# Substitutions in a minibinder against the Bsu YqfO NIF3/CutA domain

The target is the bacterial Bsu YqfO NIF3/CutA domain.

Target sequence: MYKLCFFVPESHVEQVKAALFAQGAGKIGEYDCCAWQVLGTGQFKPLAASQPFIGETGKITTLDEYKVEMVCDDQLIKQVVVALLQAHPYQEPAYDVTKILSLSDLPE

Starting binder sequence: RFNSADNSPLVLAAKQDGKYYVFVQRFRRDANGKWQPAGPWQALEFDEREEQDYYYRLIKAAVNAGDEDALQAILNQ

Computed backbone of the complex, before any changes:
């Protein structure tokens, strides 16, 4: 079982989640479309080589964005991440994938 | 670089150097099925967060309604 975590602007949060659910992410037992999200503040400082459209080289820019988390079966995680990269408005979105343990994986 | 799997406008609420912004970018598919920006980023700049919040909500409402005329009227102010 994997946990997928990604960051996305509000304008695209629902459609990105929908794209991942269509690939089978977010299933927990008899529940479908399971996810968690929180609105937060992302930040970045463009470097001289970055050619930024938004923000100015050497200055911190902040953005309102959602952190979104959902779980995904091992056999689906690669196609789910591909769907994330296709649906996300950024070409290189911030995301990570974490292997997670359940009760049966824990030591006695 | 930005890309999108849909044609909904990207709407960003941002802050830099004590100024507040709402940015909007449209997308369309090219002949190869890849998402491309559809014109330049449009931006509104404000001195105060409350102004940014007000226009962010107006822009989001226009986008959600698919009301292109309302969206352009807001962005041309």
């Amino acid at each position: 079982m994997y946990k997928l975590c990604f960051f996305v602007p509000e304008s695209h949060v629902e459609q990105v989640k929908a794209a991942l659910f269509a690939q089978g992410a977010g299933k927990i037992g008899e529940y479908d479309c399971c996810a968690w999200q929180v609105l937060g503040t992302g930040q970045f400082k463009p470097l001289a080589a970055s050619q930024p459209f938004i923000g100015e080289t050497g200055k911190i820019t902040t953005l309102d964005e959602y952190k979104v988390e959902m779980v995904c079966d091992d056999q689906l995680i690669k196609q789910v991440v591909v769907a994330l990269l296709q649906a996300h408005p950024y070409q290189e979105p911030a995301y990570d994938v974490t292997k997670i343990l359940s009760l049966s994986d824990l030591p006695e | 670089r930005f890309n999108s799997a849909d044609n909904s406008p990207l709407v960003l609420a941002a802050k830099q150097d004590g100024k507040y912004y709402v940015f909007v970018q449209r997308f369309r598919r090219d002949a190869n099925g890849k998402w491309q920006p559809a014109g330049p980023w449009q931006a509104l700049e404000f001195d105060e967060r409350e102004e940014q919040d007000y226009y962010y909500r107006l822009i989001k409402a226009a986008v959600n309604a698919g009301d292109e005329d309302a969206l352009q009227a807001i962005l041309n102010q």

All structures and binding outcomes described here are computed predictions, and none has been measured.

Round 1. With F23Y, predicted binding holds steady. Binder F23, in the second strand, rests against target I54, and tyrosine does the same. The added hydroxyl finds no partner on the target, and elsewhere binder D6 loses its hydrogen bond to target Q15. The starting design remains the running best.

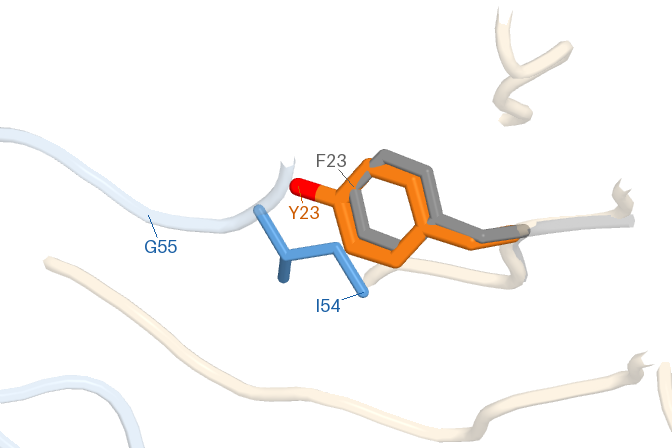
F23Y near target I54 and G55, with the old side chain in gray, the new one in orange and target residues in blue. Here and below, any dashes link polar atoms that lie close in one sampled model; a bond that most other predictions lack is treated as absent in the text.

Round 2. Computed binding strength for the N3A variant seems level with the running best. Binder N3, in a loop, shares a backbone hydrogen bond with target P89 and touches target Q91. With alanine the pose shifts, binder positions 1 and 3 disengage, and binder W35 hydrogen-bonds to the backbone of target A87, perhaps in compensation. The substitution is not kept.

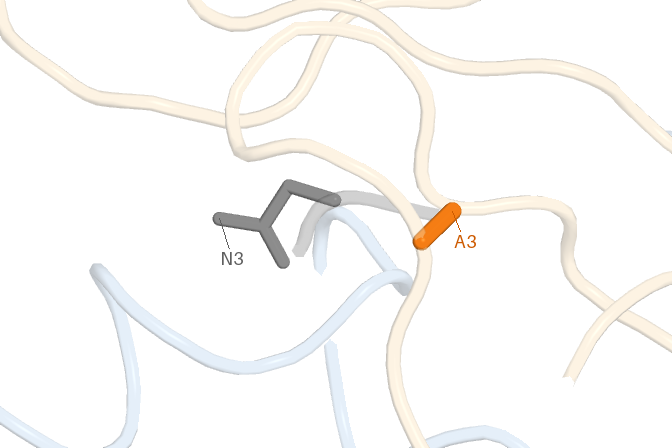
N3A, with the old binder laid onto the new pose and no target residue close enough to show.

Round 3. Set against the running best, L10A is predicted to bind worse. Binder L10, in the first strand, nestles among target P9, H12 and P89, whose rings suit a branched hydrocarbon. The alanine variant cannot be placed reliably on the target, suggesting that a methyl group is too small to anchor the strand. Leucine stays.

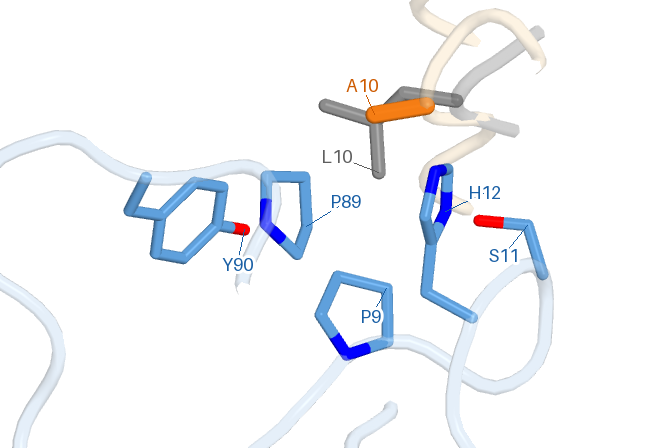
L10A with target P9, S11, H12, P89 and Y90.

Round 4. In the variant carrying R1S and N3F, modelled recognition of the target is intact. The original residues make backbone hydrogen bonds to target Q91 and P89, respectively, while neither replacement holds a lasting contact. As in round 2, the pose shifts and binder W35 reaches target A87. These terminal contacts appear dispensable, and the running best is unchanged.

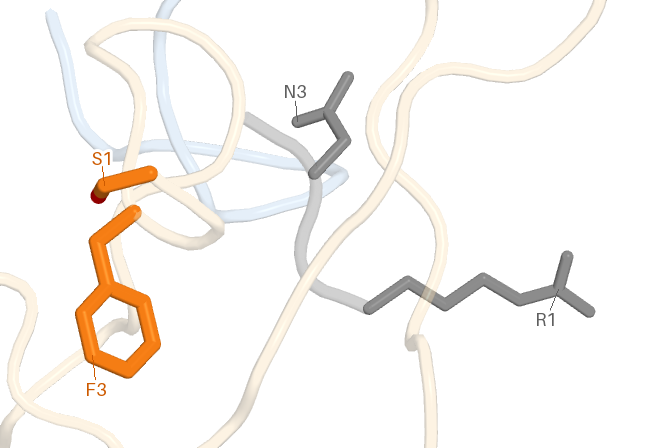
R1S and N3F, with the old binder laid onto the new pose and no target residue close enough to show.

Round 5. Bearing the Q16W substitution, the binder is expected to bind with unchanged strength. Binder Q16, in the first strand, hydrogen-bonds to target E56 and T61. Tryptophan instead lies against target I54, G55 and T61, so its broad surface may offset the lost polar bonds. Glutamine is retained.

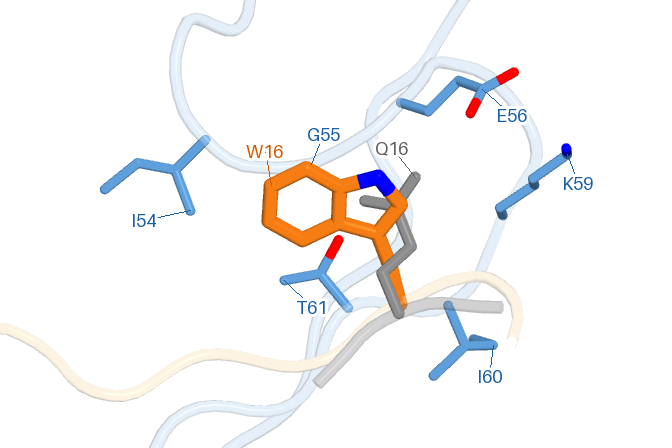
Q16W with target I54, G55, E56, K59, I60 and T61.

Round 6. With A5N, computed binding stays about the same. Binder A5, in a loop, touches target Q86, whereas asparagine finds no stable partner. That small contact seems to contribute little, and the substitution is not carried forward.

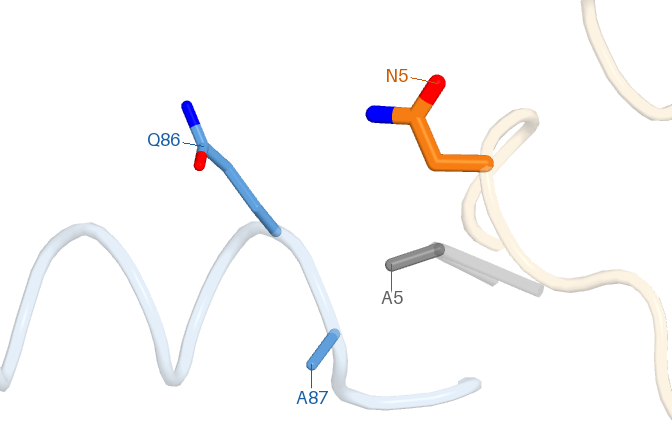
A5N with target Q86 and A87.

Round 7. Predicted binding strength for the variant combining S8F and L10A is lower than for the running best. Binder S8, in a loop, makes a backbone hydrogen bond to target H12, beside the patch covered by binder L10. The variant has no dependable placement on the target. Since L10A does this alone, the effect of phenylalanine is unresolved. Both are dropped.

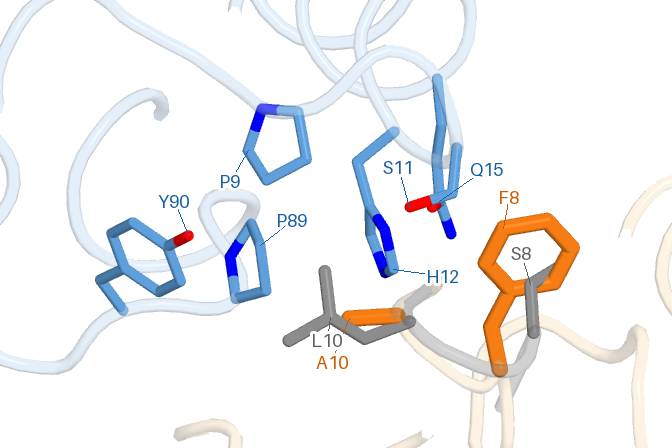
S8F and L10A with target P9, S11, H12, Q15, P89 and Y90.

Round 8. Compared with the running best, F2L is predicted to be about equivalent. Binder F2, in the terminal loop, only grazes target P89 and Q91, and leucine makes no persistent contact. The pose shifts, trading the backbone bonds of binder R1 and N3 for contacts that include binder F27 against target P89. The starting design still stands.

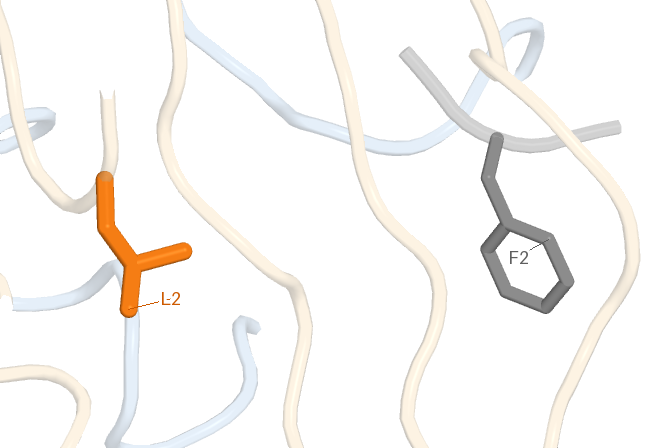
F2L, with the old binder laid onto the new pose and no target residue close enough to show.

Round 9. In the K60M variant, modelled recognition of the target is far better. Binder K60, in the first helix, only brushes target E10 and S11, while methionine settles against both. Despite the nearby glutamate, the site seems to favor nonpolar packing over a charge that is costly to strip of water. The pose also shifts, releasing the backbone bonds of binder R1 and N3. This variant becomes the running best.

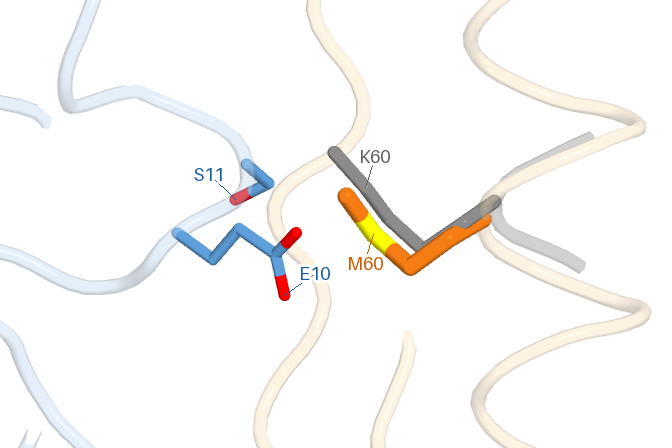
K60M with target E10 and S11.

Round 10. Bearing L10E and L12A, the binder is predicted to bind far less strongly. Together these first-strand leucines cover target P9, H12, F53 and P89, and without them no reliable complex emerges. Placing a carboxylate on a largely nonpolar patch while shrinking a nearby side chain is a plausible cause, though the two effects cannot be separated. Neither is kept.

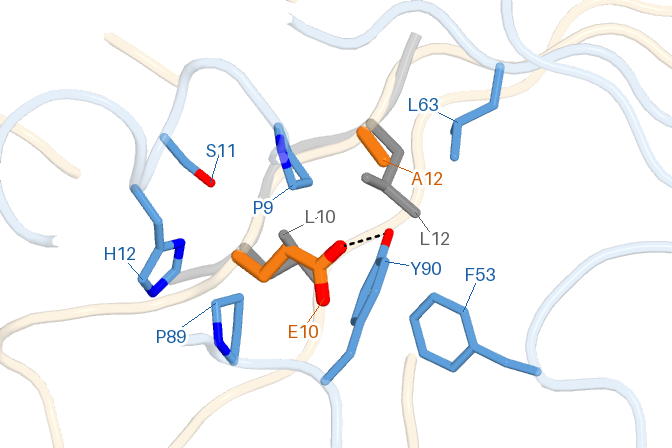
L10E and L12A with target P9, S11, H12, F53, L63, P89 and Y90.

Round 11. With A14M and K15I, predicted binding weakens. In the binder's first strand, A14 scarcely reaches the target, whereas methionine meets target F44, I54, T61 and L63. Isoleucine preserves the backbone bond from position 15 to target T62, but binder Q16 loses a hydrogen bond to target E56. The contacts do not clearly explain the decline, and both substitutions are set aside.

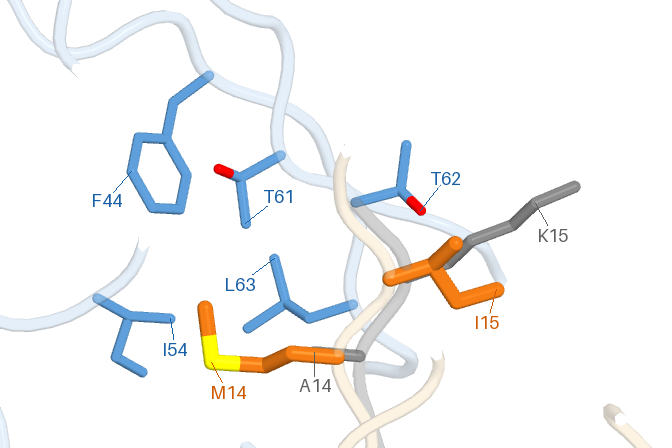
A14M and K15I with target F44, I54, T61, T62 and L63.

Round 12. Computed binding strength for the variant with Q25R and Q52R is higher than for the running best. Binder position 25, in the second strand, has no lasting target contact before or after, and R52, in the first helix, only skims target D64. Binder R49 loses its salt bridge to that aspartate, while binder F23 gains contact with target F53. Added positive charge may complement the acidic target, but the contacts single out neither arginine. Both join K60M in the running best.

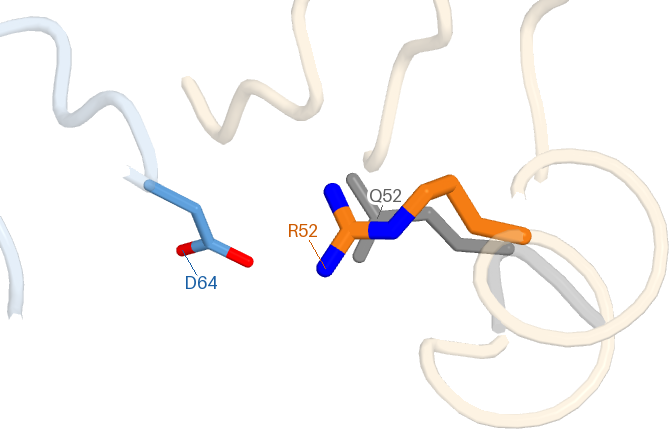
Q52R with target D64.

Round 13. Relative to the running best, F27M is predicted to bind better. Both side chains, in the binder's third strand, lie against target P89. With methionine, binder R29 and W35 gain hydrogen bonds to target Q15 and binder L12 reaches target L63, although binder F23 leaves target F53. The flexible side chain may let its neighbors seat more closely. F27M is carried forward.

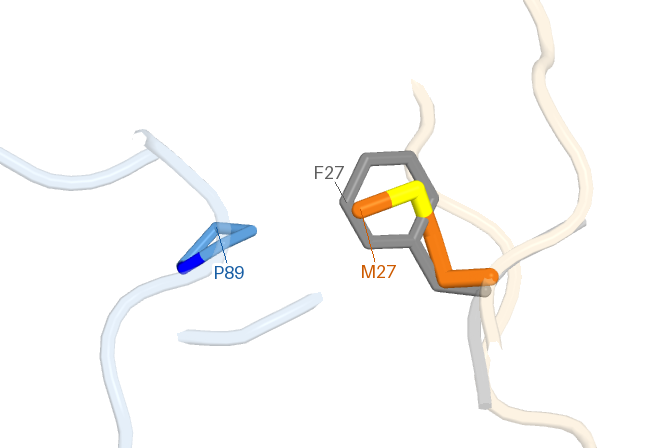
F27M with target P89.

Round 14. In the L10A variant of this running best, modelled recognition is poorer. Binder L10 now contacts target P9, H12, P89 and Y90, whereas alanine makes only glancing contact with target S11, H12 and P89. Binder W35 rearranges its contacts, and binder R29 loses its bond to target Q15. As in round 3, the site appears to need nonpolar bulk, and leucine stays.

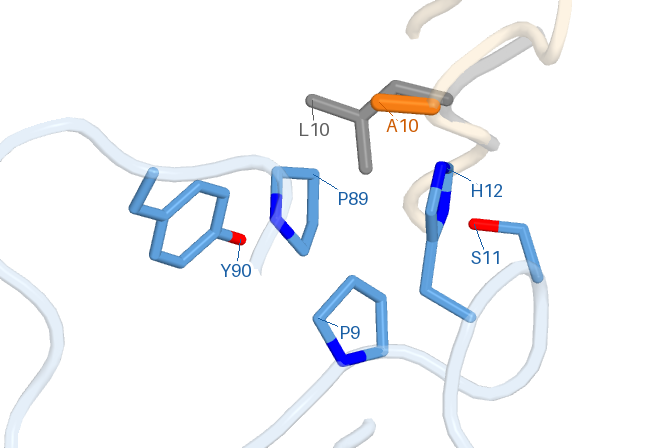
L10A with target P9, S11, H12, P89 and Y90.

Round 15. Bearing R52V and M60Q, the binder is expected to bind less strongly. Valine removes the positive charge near target D64, and glutamine hardly reaches target E10 and S11, where methionine fits closely. Binder W35 also parts from target Q15. The result agrees with a nonpolar preference at position 60, although either substitution could be responsible. Neither is adopted.

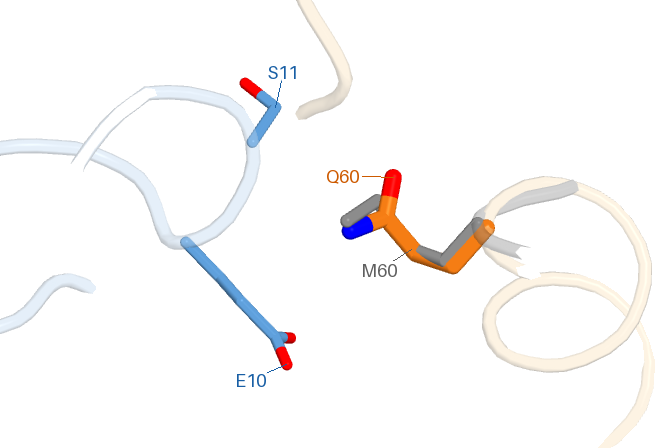
M60Q with target E10 and S11.

Round 16. With K15R, predicted binding holds steady. This first-strand position hydrogen-bonds to target T62 backbone to backbone, which arginine does as readily as lysine. Binder S8 gains contact with target H12 without evident benefit, and the running best is unchanged.

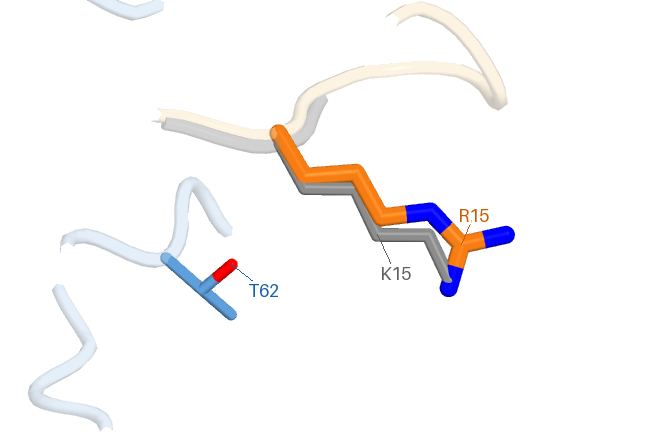
K15R with target T62.

The best design overall is that of round 13, which carries Q25R, F27M, Q52R and K60M and is predicted to bind far better than the start.

Final binder sequence: RFNSADNSPLVLAAKQDGKYYVFVRRMRRDANGKWQPAGPWQALEFDEREERDYYYRLIMAAVNAGDEDALQAILNQ

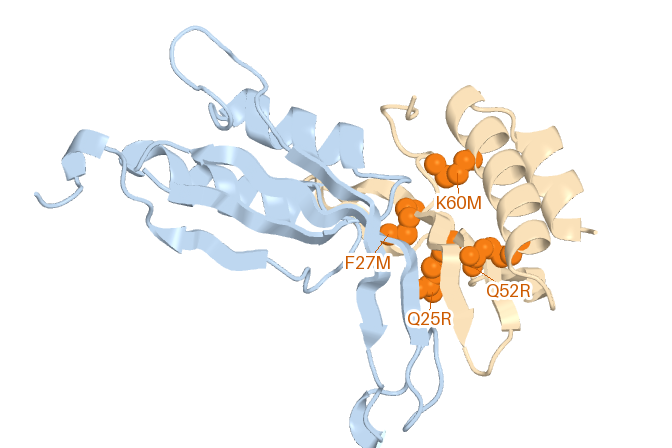
The whole final complex, with the target in pale blue, the binder in pale orange and side chains that differ from the start as orange spheres.

The predictions favor a binder whose first strand pairs with the target, using backbone hydrogen bonds from binder V11, A13 and K15 to target S11, D64 and T62. Nonpolar side chains support this pairing. Leucine at binder position 10 covers target P9, H12, P89 and Y90, and leucine at 12, varied only alongside it, meets target P9 and L63. Methionine is preferred to lysine at binder position 60, against target E10 and S11, and to phenylalanine at 27, against target P89. Arginines at binder positions 25 and 52 are favored as a pair.

Around this core, binder position 23 accepts phenylalanine or tyrosine against target I54. Binder K34, W35 and W41 also engage the target in the final model, although no substitution tests them.

The predictions argue against shrinking binder L10, and against the pairs L10E with L12A, A14M with K15I, and R52V with M60Q. The substitutions tried in the binder's first five residues leave expected binding essentially where it is.